Interviewer: The target is barrier-to-autointegration factor-like protein: MEFRGSVTNEFSKGKEYYEAETMTNTSQKHKNFVGEPMKEKSVKELAGIGIVLGGRLEEKGFLKAKDVLGQFLLLKQDRDSFKNWLHQVCFARNKQSEDCYRCLREWCDSFI

The starting antibody Fv, numbered sequentially along each chain, is: VH: QVQLVQSGAEVKKPGASVKVSCKASGYTFTDDPISWVRQAPGQGLEWMGVIYGGGFTYYAQKLQGRVTMTTDTSTSTAYMELRSLRSDDTAVYYCARLVDSGMDVWGQGTTVTVSS VL: DIQMTQSPSSLSASVGDRVTITCRASEDIDDYLSWYQQKPGKAPKLLIYAADDLETGVPSRFSGSGSGTDFTLTISSLQPEDFATYYCQQDNDMVTFGQGTKLEIK

Predicted complex (target, then binder):
């Protein structure tokens, strides 16, 4: 399994990355998403999903956030399973997949 | 070893179309999208859009309706076509591989001159 | 569209100086920010991705910082080859470039 782009930099930064995530902000994208029903929102409205990952997801048929939610629920909301799937389907890196996981987990806590 | 090589310079009249090619080598073409960026003389960089290996696209809102991006996976080549050219479309047009949070490989640029 | 505003538009500095260039996003883009260097007649070159990660082969005198809306590119000790125009770019929602910062070496 190969990570894309700057794998070495992403890996070597991983420890600082986790600390920043646990001590700091949820993004405005995260806050906007979890504050209301997702309805027909695009995958790019999920935290951690920018244009690169969003386009890869859409090309594989995951057009809307609810499509990714479907996969998340199928994986029983398991953090590592979901992050691995997101890496496999769109090459998400650790921070991106963690952000997306937390976004969906919190949304589910509020709405299902 | 990753390389993007673009087609040569073009001179066009207003109202015409231009199609620029971008041949990729050194990686699996369909794994990473190709972004198109232009730069008018003396100006900054302007994003035009992106095409993914399966043909999915996003276009910049200002160019929606005038731009079409396509790929030929058998030749690892991306294409950008801009229609209804105006003099302010005079620019250098770049293709670039868009990866996680950046464009890590760029083509050499294709100068398109639109003059009456 | 997310707007990216760079400051300053241009600056002059001497070899050995520490230089900072800032970039502000009109909305939170987390760390979906990259920095590019462009020399006259050449394609842009990626320097920094994910706000603070150095691209392979880029000298360690370049560094990036920030998240959310405010970002900084720093050159710790300016070299003659650093004369260029610098661009920031977001790819959180579509892609937008800053207007550029021209760095002139005295």
């Amino acid at each position: 399994m190969e990570f894309r782009g700057s794998v070495t930099n992403e890996f070597s930064k991983g420890k600082e990355y986790y600390e920043a995530e646990t001590m700091t902000n949820t993004s405005q994208k995260h806050k906007n998403f979890v504050g209301e029903p997702m309805k027909e929102k695009s995958v790019k409205e999920l935290a951690g999903i920018g244009i690169v990952l969003g386009g890869r997801l859409e090309e594989k048929g995951f057009l809307k956030a609810k499509d990714v939610l479907g996969q998340f629920l199928l994986l029983k909301q398991d953090r590592d399973s979901f992050k691995n799937w997101l890496h496999q389907v769109c090459f998400a890196r650790n921070k991106q997949s963690e952000d997306c996981y937390r976004c969906l987990r919190e949304w589910c806590d509020s709405f299902i | 070893q990753v390389q993007l090589v673009q087609s040569g310079a073009e001179v066009k009249k207003p109202g015409a179309s231009v199609k620029v090619s971008c041949k990729a080598s050194g990686y699996t073409f369909t794994d990473d999208p190709i972004s198109w960026v232009r730069q008018a003389p003396g100006q900054g960089l302007e994003w035009m859009g992106v095409i993914y290996g399966g043909g999915f696209t996003y276009y910049a809102q200002k160019l929606q309706g005038r731009v079409t991006m396509t790929t030929d996976t058998s030749t690892s080549t991306a294409y950008m076509e801009l229609r209804s050219l105006r003099s302010d479309d005079t620019a250098v047009y770049y293709c670039a591989r868009l990866v996680d949070s950046g464009m890590d490989v760029w083509g050499q640029g294709t100068t398109v001159t639109v003059s009456s | 569209d997310i707007q990216m505003t760079q400051s300053p538009s241009s600056l002059s500095a001497s070899v050995g100086d520490r230089v900072t260039i800032t970039c502000r996003a009109s909305e939170d883009i987390d760390d979906y920010l990259s920095w590019y260097q462009q020399k006259p007649g050449k394609a842009p070159k990626l320097l920094i991705y994910a706000a603070d990660d150095l691209e392979t082969g880029v000298p360690s005198r370049f560094s990036g910082s920030g998240s959310g809306t405010d970002f900084t590119l720093t050159i710790s000790s300016l070299q003659p080859e650093d004369f260029a125009t610098y661009y920031c770019q977001q790819d959180n929602d579509m892609v937008t470039f800053g207007q550029g910062t021209k760095l002139e070496i005295k």

Designer: Every structure and binding outcome here is a computed prediction, not a measurement.

Interviewer: What do light-chain serine in place of Asp30 and aspartate in place of Asn92 do?

Designer: They are predicted to impair binding. Serine gives up the salt bridge to target Lys95, while the new aspartate still contacts target Lys29. The starting design remains the running best.

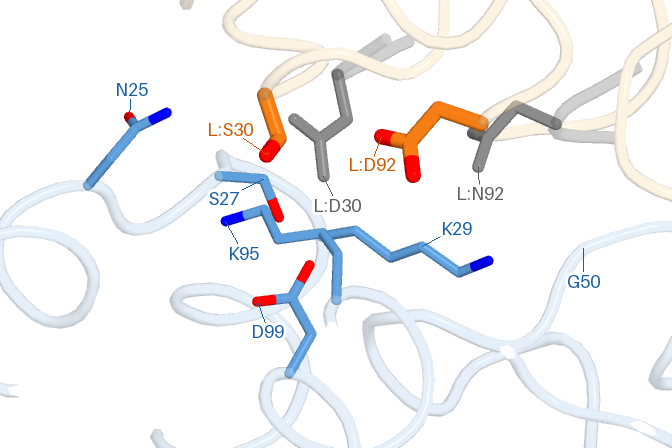
Light-chain Ser30 and Asp92 near target Lys95 and Lys29, with old side chains gray, new ones orange and target residues blue. In every panel, a dashed line is a polar contact in that particular model; the description keeps to bonds found in a majority of the models.

Interviewer: And serine in place of heavy-chain Asp100, with phenylalanine in place of light-chain Val95?

Designer: That design comes out far behind in the prediction, with no reliable placement on the target. Asp100 pairs with target Arg93 beforehand, and Val95 rests against target Ile51, where a ring may not fit.

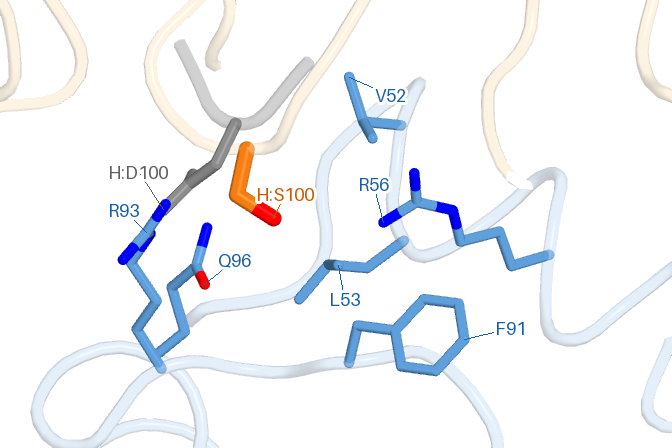
Serine in place of heavy-chain Asp100, with target Arg93 and Gln96.

Interviewer: Glycine in place of both heavy-chain Val99 and light-chain Asp30?

Designer: The antibody is predicted to bind more weakly. Position 99 only grazes the target either way, but two salt bridges disappear: light-chain Asp30 to target Lys95, and heavy-chain Asp100 to target Arg93.

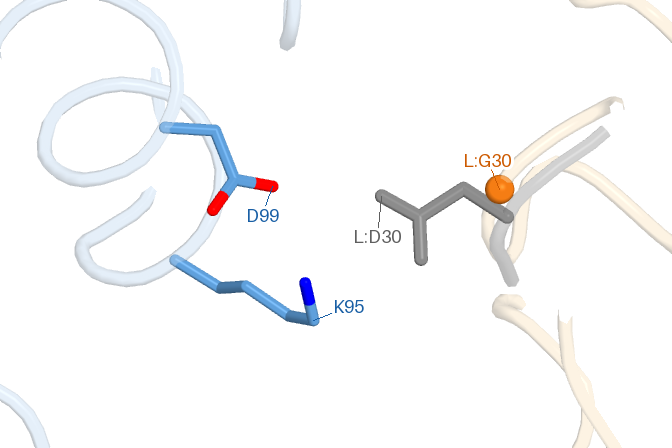
Light-chain Gly30, with target Lys95 and Asp99.

Interviewer: What about light-chain serine in place of Asp30 and phenylalanine in place of Met94?

Designer: They are predicted to diminish binding sharply. The salt bridge to target Lys95 becomes a hydrogen bond. Phenylalanine still touches target Ile51, but the antibody shifts, perhaps to accommodate the ring, and loses some heavy-chain packing.

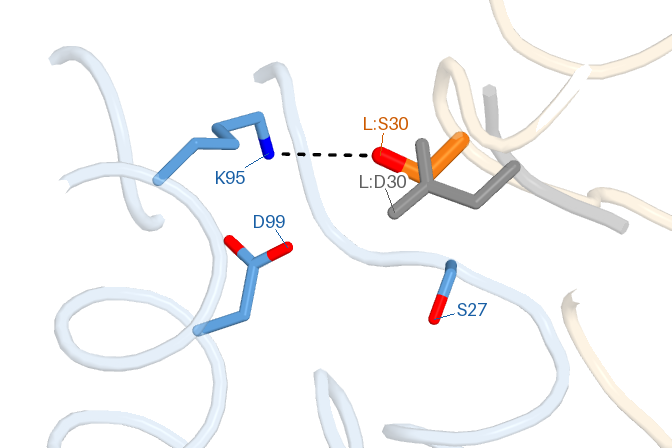
Light-chain Ser30, with target Ser27, Lys95 and Asp99.

Interviewer: The same serine, with threonine in place of heavy-chain Val99?

Designer: This comes out behind in the prediction. Threonine, like valine, hardly reaches target Val52. Serine again offers target Lys95 a neutral hydrogen bond, probably a poor exchange for an opposite charge.

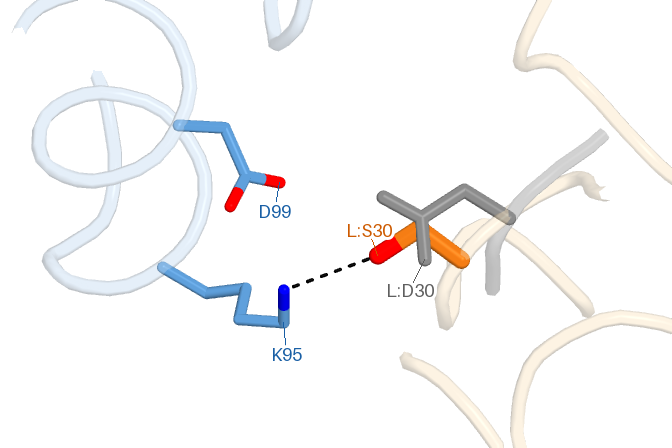
Light-chain Ser30, with target Lys95 and Asp99.

Interviewer: Glutamine in place of heavy-chain Asp32, and phenylalanine in place of light-chain Asn92?

Designer: Together they are predicted to impair binding. Salt bridges to target Arg4 and Arg56 give way to a hydrogen bond with the latter, and phenylalanine lies against target Lys29 without asparagine's hydrogen bond. Either loss could matter.

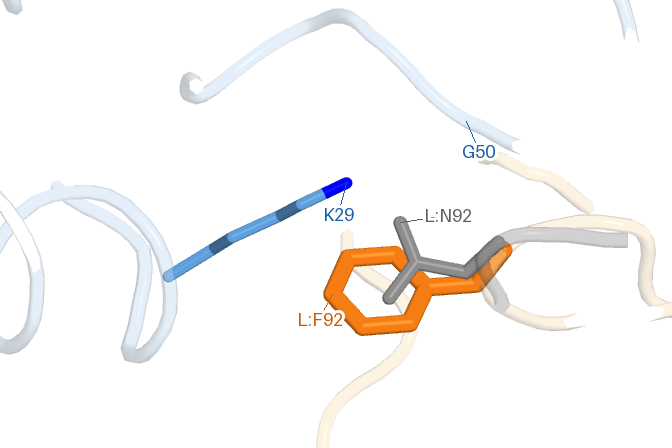
Light-chain Phe92, with target Lys29 and Gly50.

Interviewer: How about leucine in place of heavy-chain Val99 and glutamine in place of light-chain Asp30?

Designer: Predicted binding is about the same, so neither is kept. Leucine stays peripheral. Glutamine loses the salt bridge but reaches target Lys29 and hydrogen-bonds to the backbone of target Gly48, which may compensate.

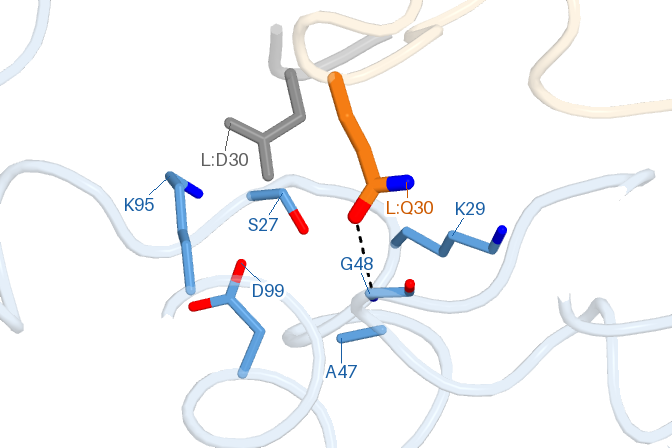
Light-chain Gln30, with target Lys29, Gly48 and Lys95.

Interviewer: Glutamate in place of heavy-chain Asp31, with threonine in place of light-chain Met94?

Designer: The prediction is roughly level with the running best. A salt bridge to target Arg4 goes and threonine scarcely meets target Ile51, but light-chain Asp93 gains a possibly offsetting salt bridge to target Lys44.

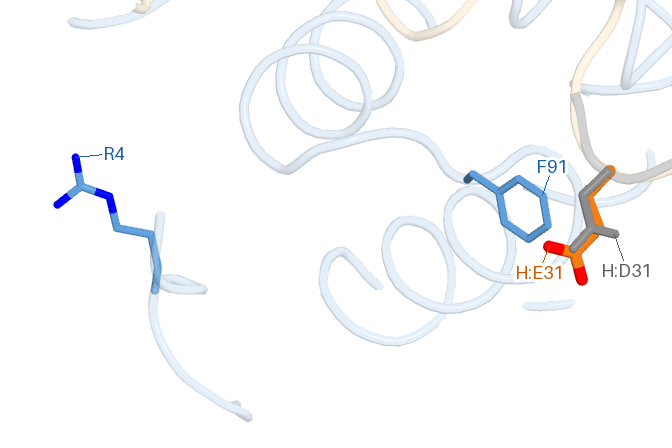
Heavy-chain Glu31, with target Arg4 and Phe91.

Interviewer: Asparagine in place of heavy-chain Tyr58, and arginine in place of light-chain Asn92?

Designer: This design is predicted to bind more weakly. Asparagine keeps a hydrogen bond to target Lys44 but loses the ring's packing against target Ile51, Gly55 and Glu58. Arginine finds backbone hydrogen bonds, yet puts positive charge beside target Lys29, and the antibody shifts.

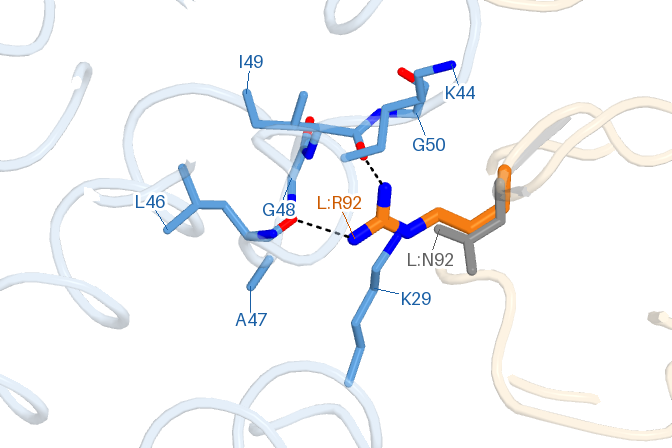
Light-chain Arg92, with target Lys29, Leu46 and Ile49.

Interviewer: What of isoleucine in place of heavy-chain Leu98 and serine in place of light-chain Asn92?

Designer: The pair is predicted to diminish binding. Isoleucine preserves contact with target Val52, whereas serine, perhaps too short, loses the hydrogen bond to target Lys29.

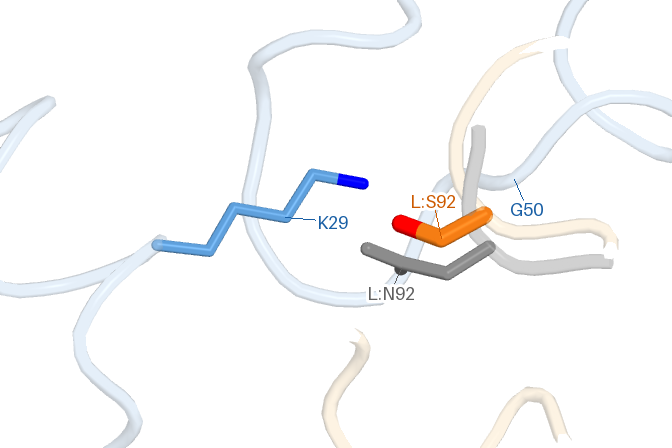
Light-chain Ser92, with target Lys29 and Gly50.

Interviewer: Serine in place of heavy-chain Asp31, with tryptophan in place of light-chain Tyr49?

Designer: Predicted binding hardly moves. A salt bridge to target Arg4 and hydrogen bonds to target Ser6 vanish, suggesting that these contacts contribute little.

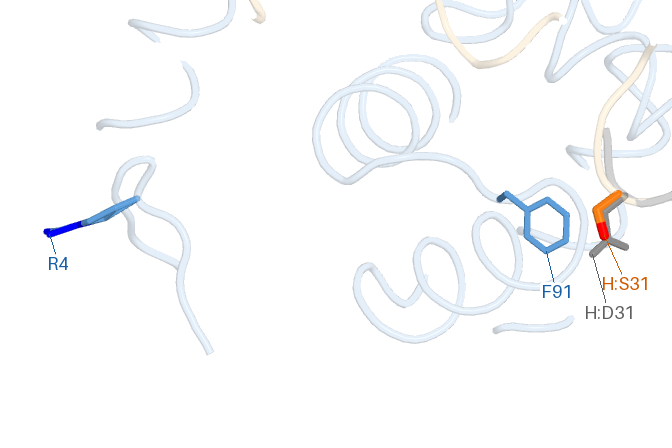
Heavy-chain Ser31, with target Arg4 and Phe91.

Interviewer: And heavy-chain glutamate in place of Gly54 and arginine in place of Gly55?

Designer: They come out behind in the prediction. Both glycines and heavy-chain Phe56 normally hold target Glu59 through backbone hydrogen bonds, and all of these are lost. The loop may need a shape that glycine adopts more easily.

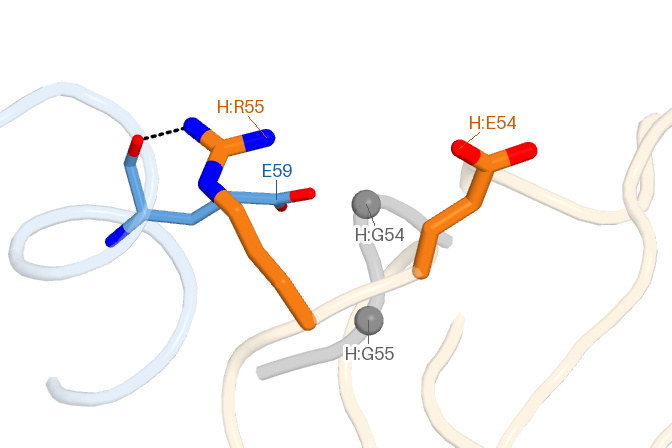
Heavy-chain Glu54 and Arg55, with target Glu59.

Interviewer: Serine in place of heavy-chain Asp100, with glutamate in place of light-chain Asp52?

Designer: The prediction is essentially unchanged. Glutamate remains at the fringe, and serine forfeits the bonds to target Arg93 and Gln96. That tolerance points to light-chain Phe95 as the likelier trouble in the earlier design with this serine.

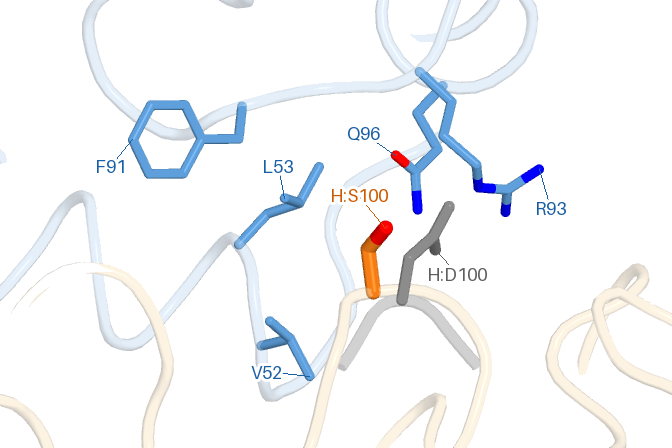
Heavy-chain Ser100, with target Phe91, Arg93 and Gln96.

Interviewer: What about heavy-chain phenylalanine in place of Tyr52 and threonine in place of Asp100?

Designer: They are predicted to improve binding, and this becomes the running best. Phenylalanine trades a hydrogen bond to the backbone of target Ile51 for nonpolar contact with target Val52. Threonine lies against target Arg93 without the salt bridge and hydrogen-bonds to target Arg56. Neither substitution can be credited alone.

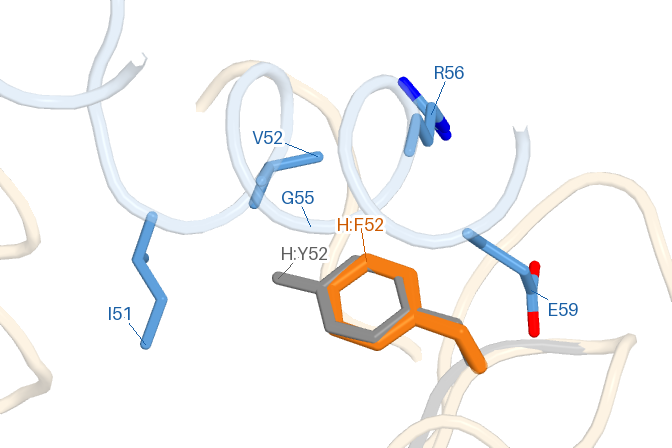
Heavy-chain Phe52, with target Ile51, Val52 and Arg56.

Interviewer: From there, tyrosine in place of both heavy-chain Phe52 and light-chain Val95?

Designer: That is predicted to impair binding severely, leaving no dependable structure to read contacts from. The starting design accommodates heavy-chain Tyr52, so I suspect the ring at light-chain 95 crowds target Ile51.

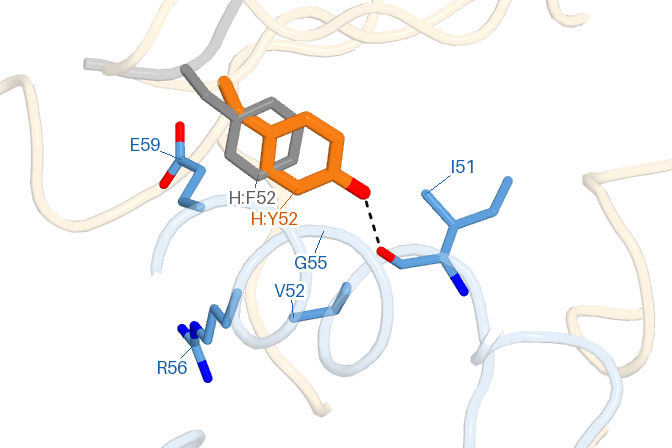
Tyrosine in place of heavy-chain Phe52, with target Ile51, Val52 and Arg56.

Interviewer: Heavy-chain leucine in place of Phe56, and asparagine in place of Thr100?

Designer: This design comes out ahead in the prediction and becomes the running best. Leucine retains the contacts with target Glu58 and Glu59 and adds target Gly55. Asparagine lets go of target Arg56 but touches target Leu53 and hydrogen-bonds to target Arg93, Gln96 and the Phe91 backbone. An amide both donates and accepts hydrogen bonds, which may suit this site, though leucine could share the credit.

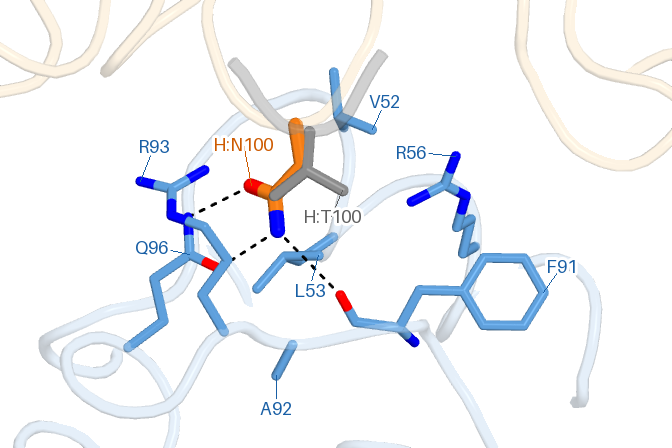
Heavy-chain Asn100, with target Leu53, Phe91, Arg93 and Gln96.

Interviewer: And phenylalanine in place of both heavy-chain Leu56 and light-chain Asp30?

Designer: The antibody is predicted to bind far more weakly. Heavy-chain 56 loses its backbone hydrogen bond to target Glu59, and the light-chain ring rests on target Ser27 and Lys29, leaving the salt bridge to target Lys95 broken.

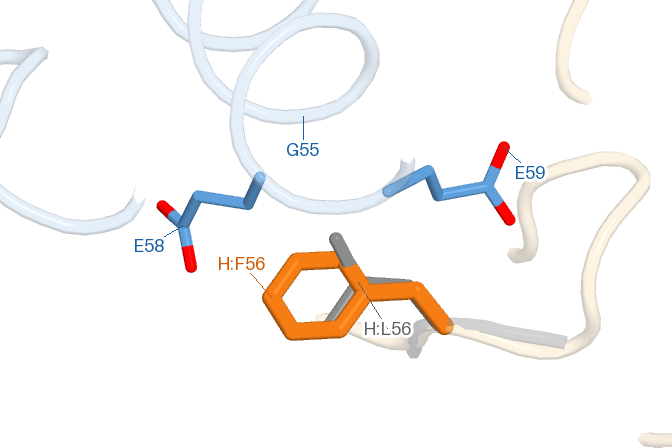
Heavy-chain Phe56, with target Gly55, Glu58 and Glu59.

Interviewer: Which design is best overall?

Designer: The one carrying heavy-chain Phe52, Leu56 and Asn100, predicted to bind far more tightly than the start: VH: QVQLVQSGAEVKKPGASVKVSCKASGYTFTDDPISWVRQAPGQGLEWMGVIFGGGLTYYAQKLQGRVTMTTDTSTSTAYMELRSLRSDDTAVYYCARLVNSGMDVWGQGTTVTVSS VL: DIQMTQSPSSLSASVGDRVTITCRASEDIDDYLSWYQQKPGKAPKLLIYAADDLETGVPSRFSGSGSGTDFTLTISSLQPEDFATYYCQQDNDMVTFGQGTKLEIK

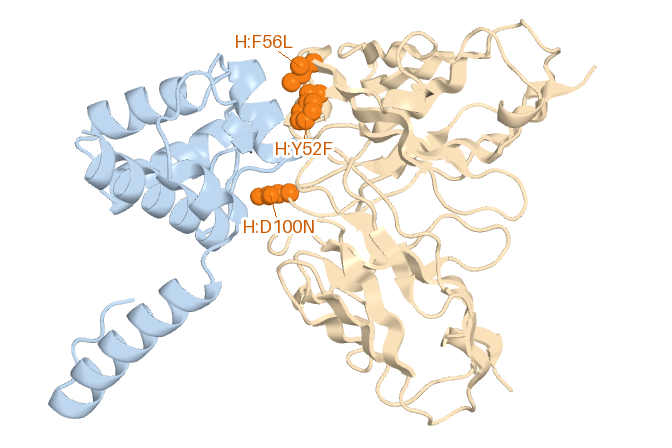
The final complex, with the target pale blue, the binder pale orange and the substituted side chains as orange spheres.

Interviewer: So what does this target want from a binder?

Designer: The predictions favor nonpolar cover for the target helix bearing Ile51, Val52 and Gly55, supplied by heavy-chain Trp47, Phe52, Leu56, Tyr58 and Leu98. Beside these, they favor glycines at heavy-chain 54 and 55, whose backbone holds target Glu59.

Around that patch, they favor aspartates at heavy-chain 32 and light-chain 30, facing target Arg56 and Lys95, although glutamine appears tolerable at light-chain 30. Asparagine seems to suit light-chain 92, by target Lys29, and heavy-chain 100, by target Arg93 and Gln96.

Because substitutions come in pairs, each preference is an inference. On that basis, the predictions argue against aromatic rings at light-chain 94 and 95, against serine, glycine or phenylalanine at light-chain 30, and against long, charged side chains in place of the heavy-chain glycine pair.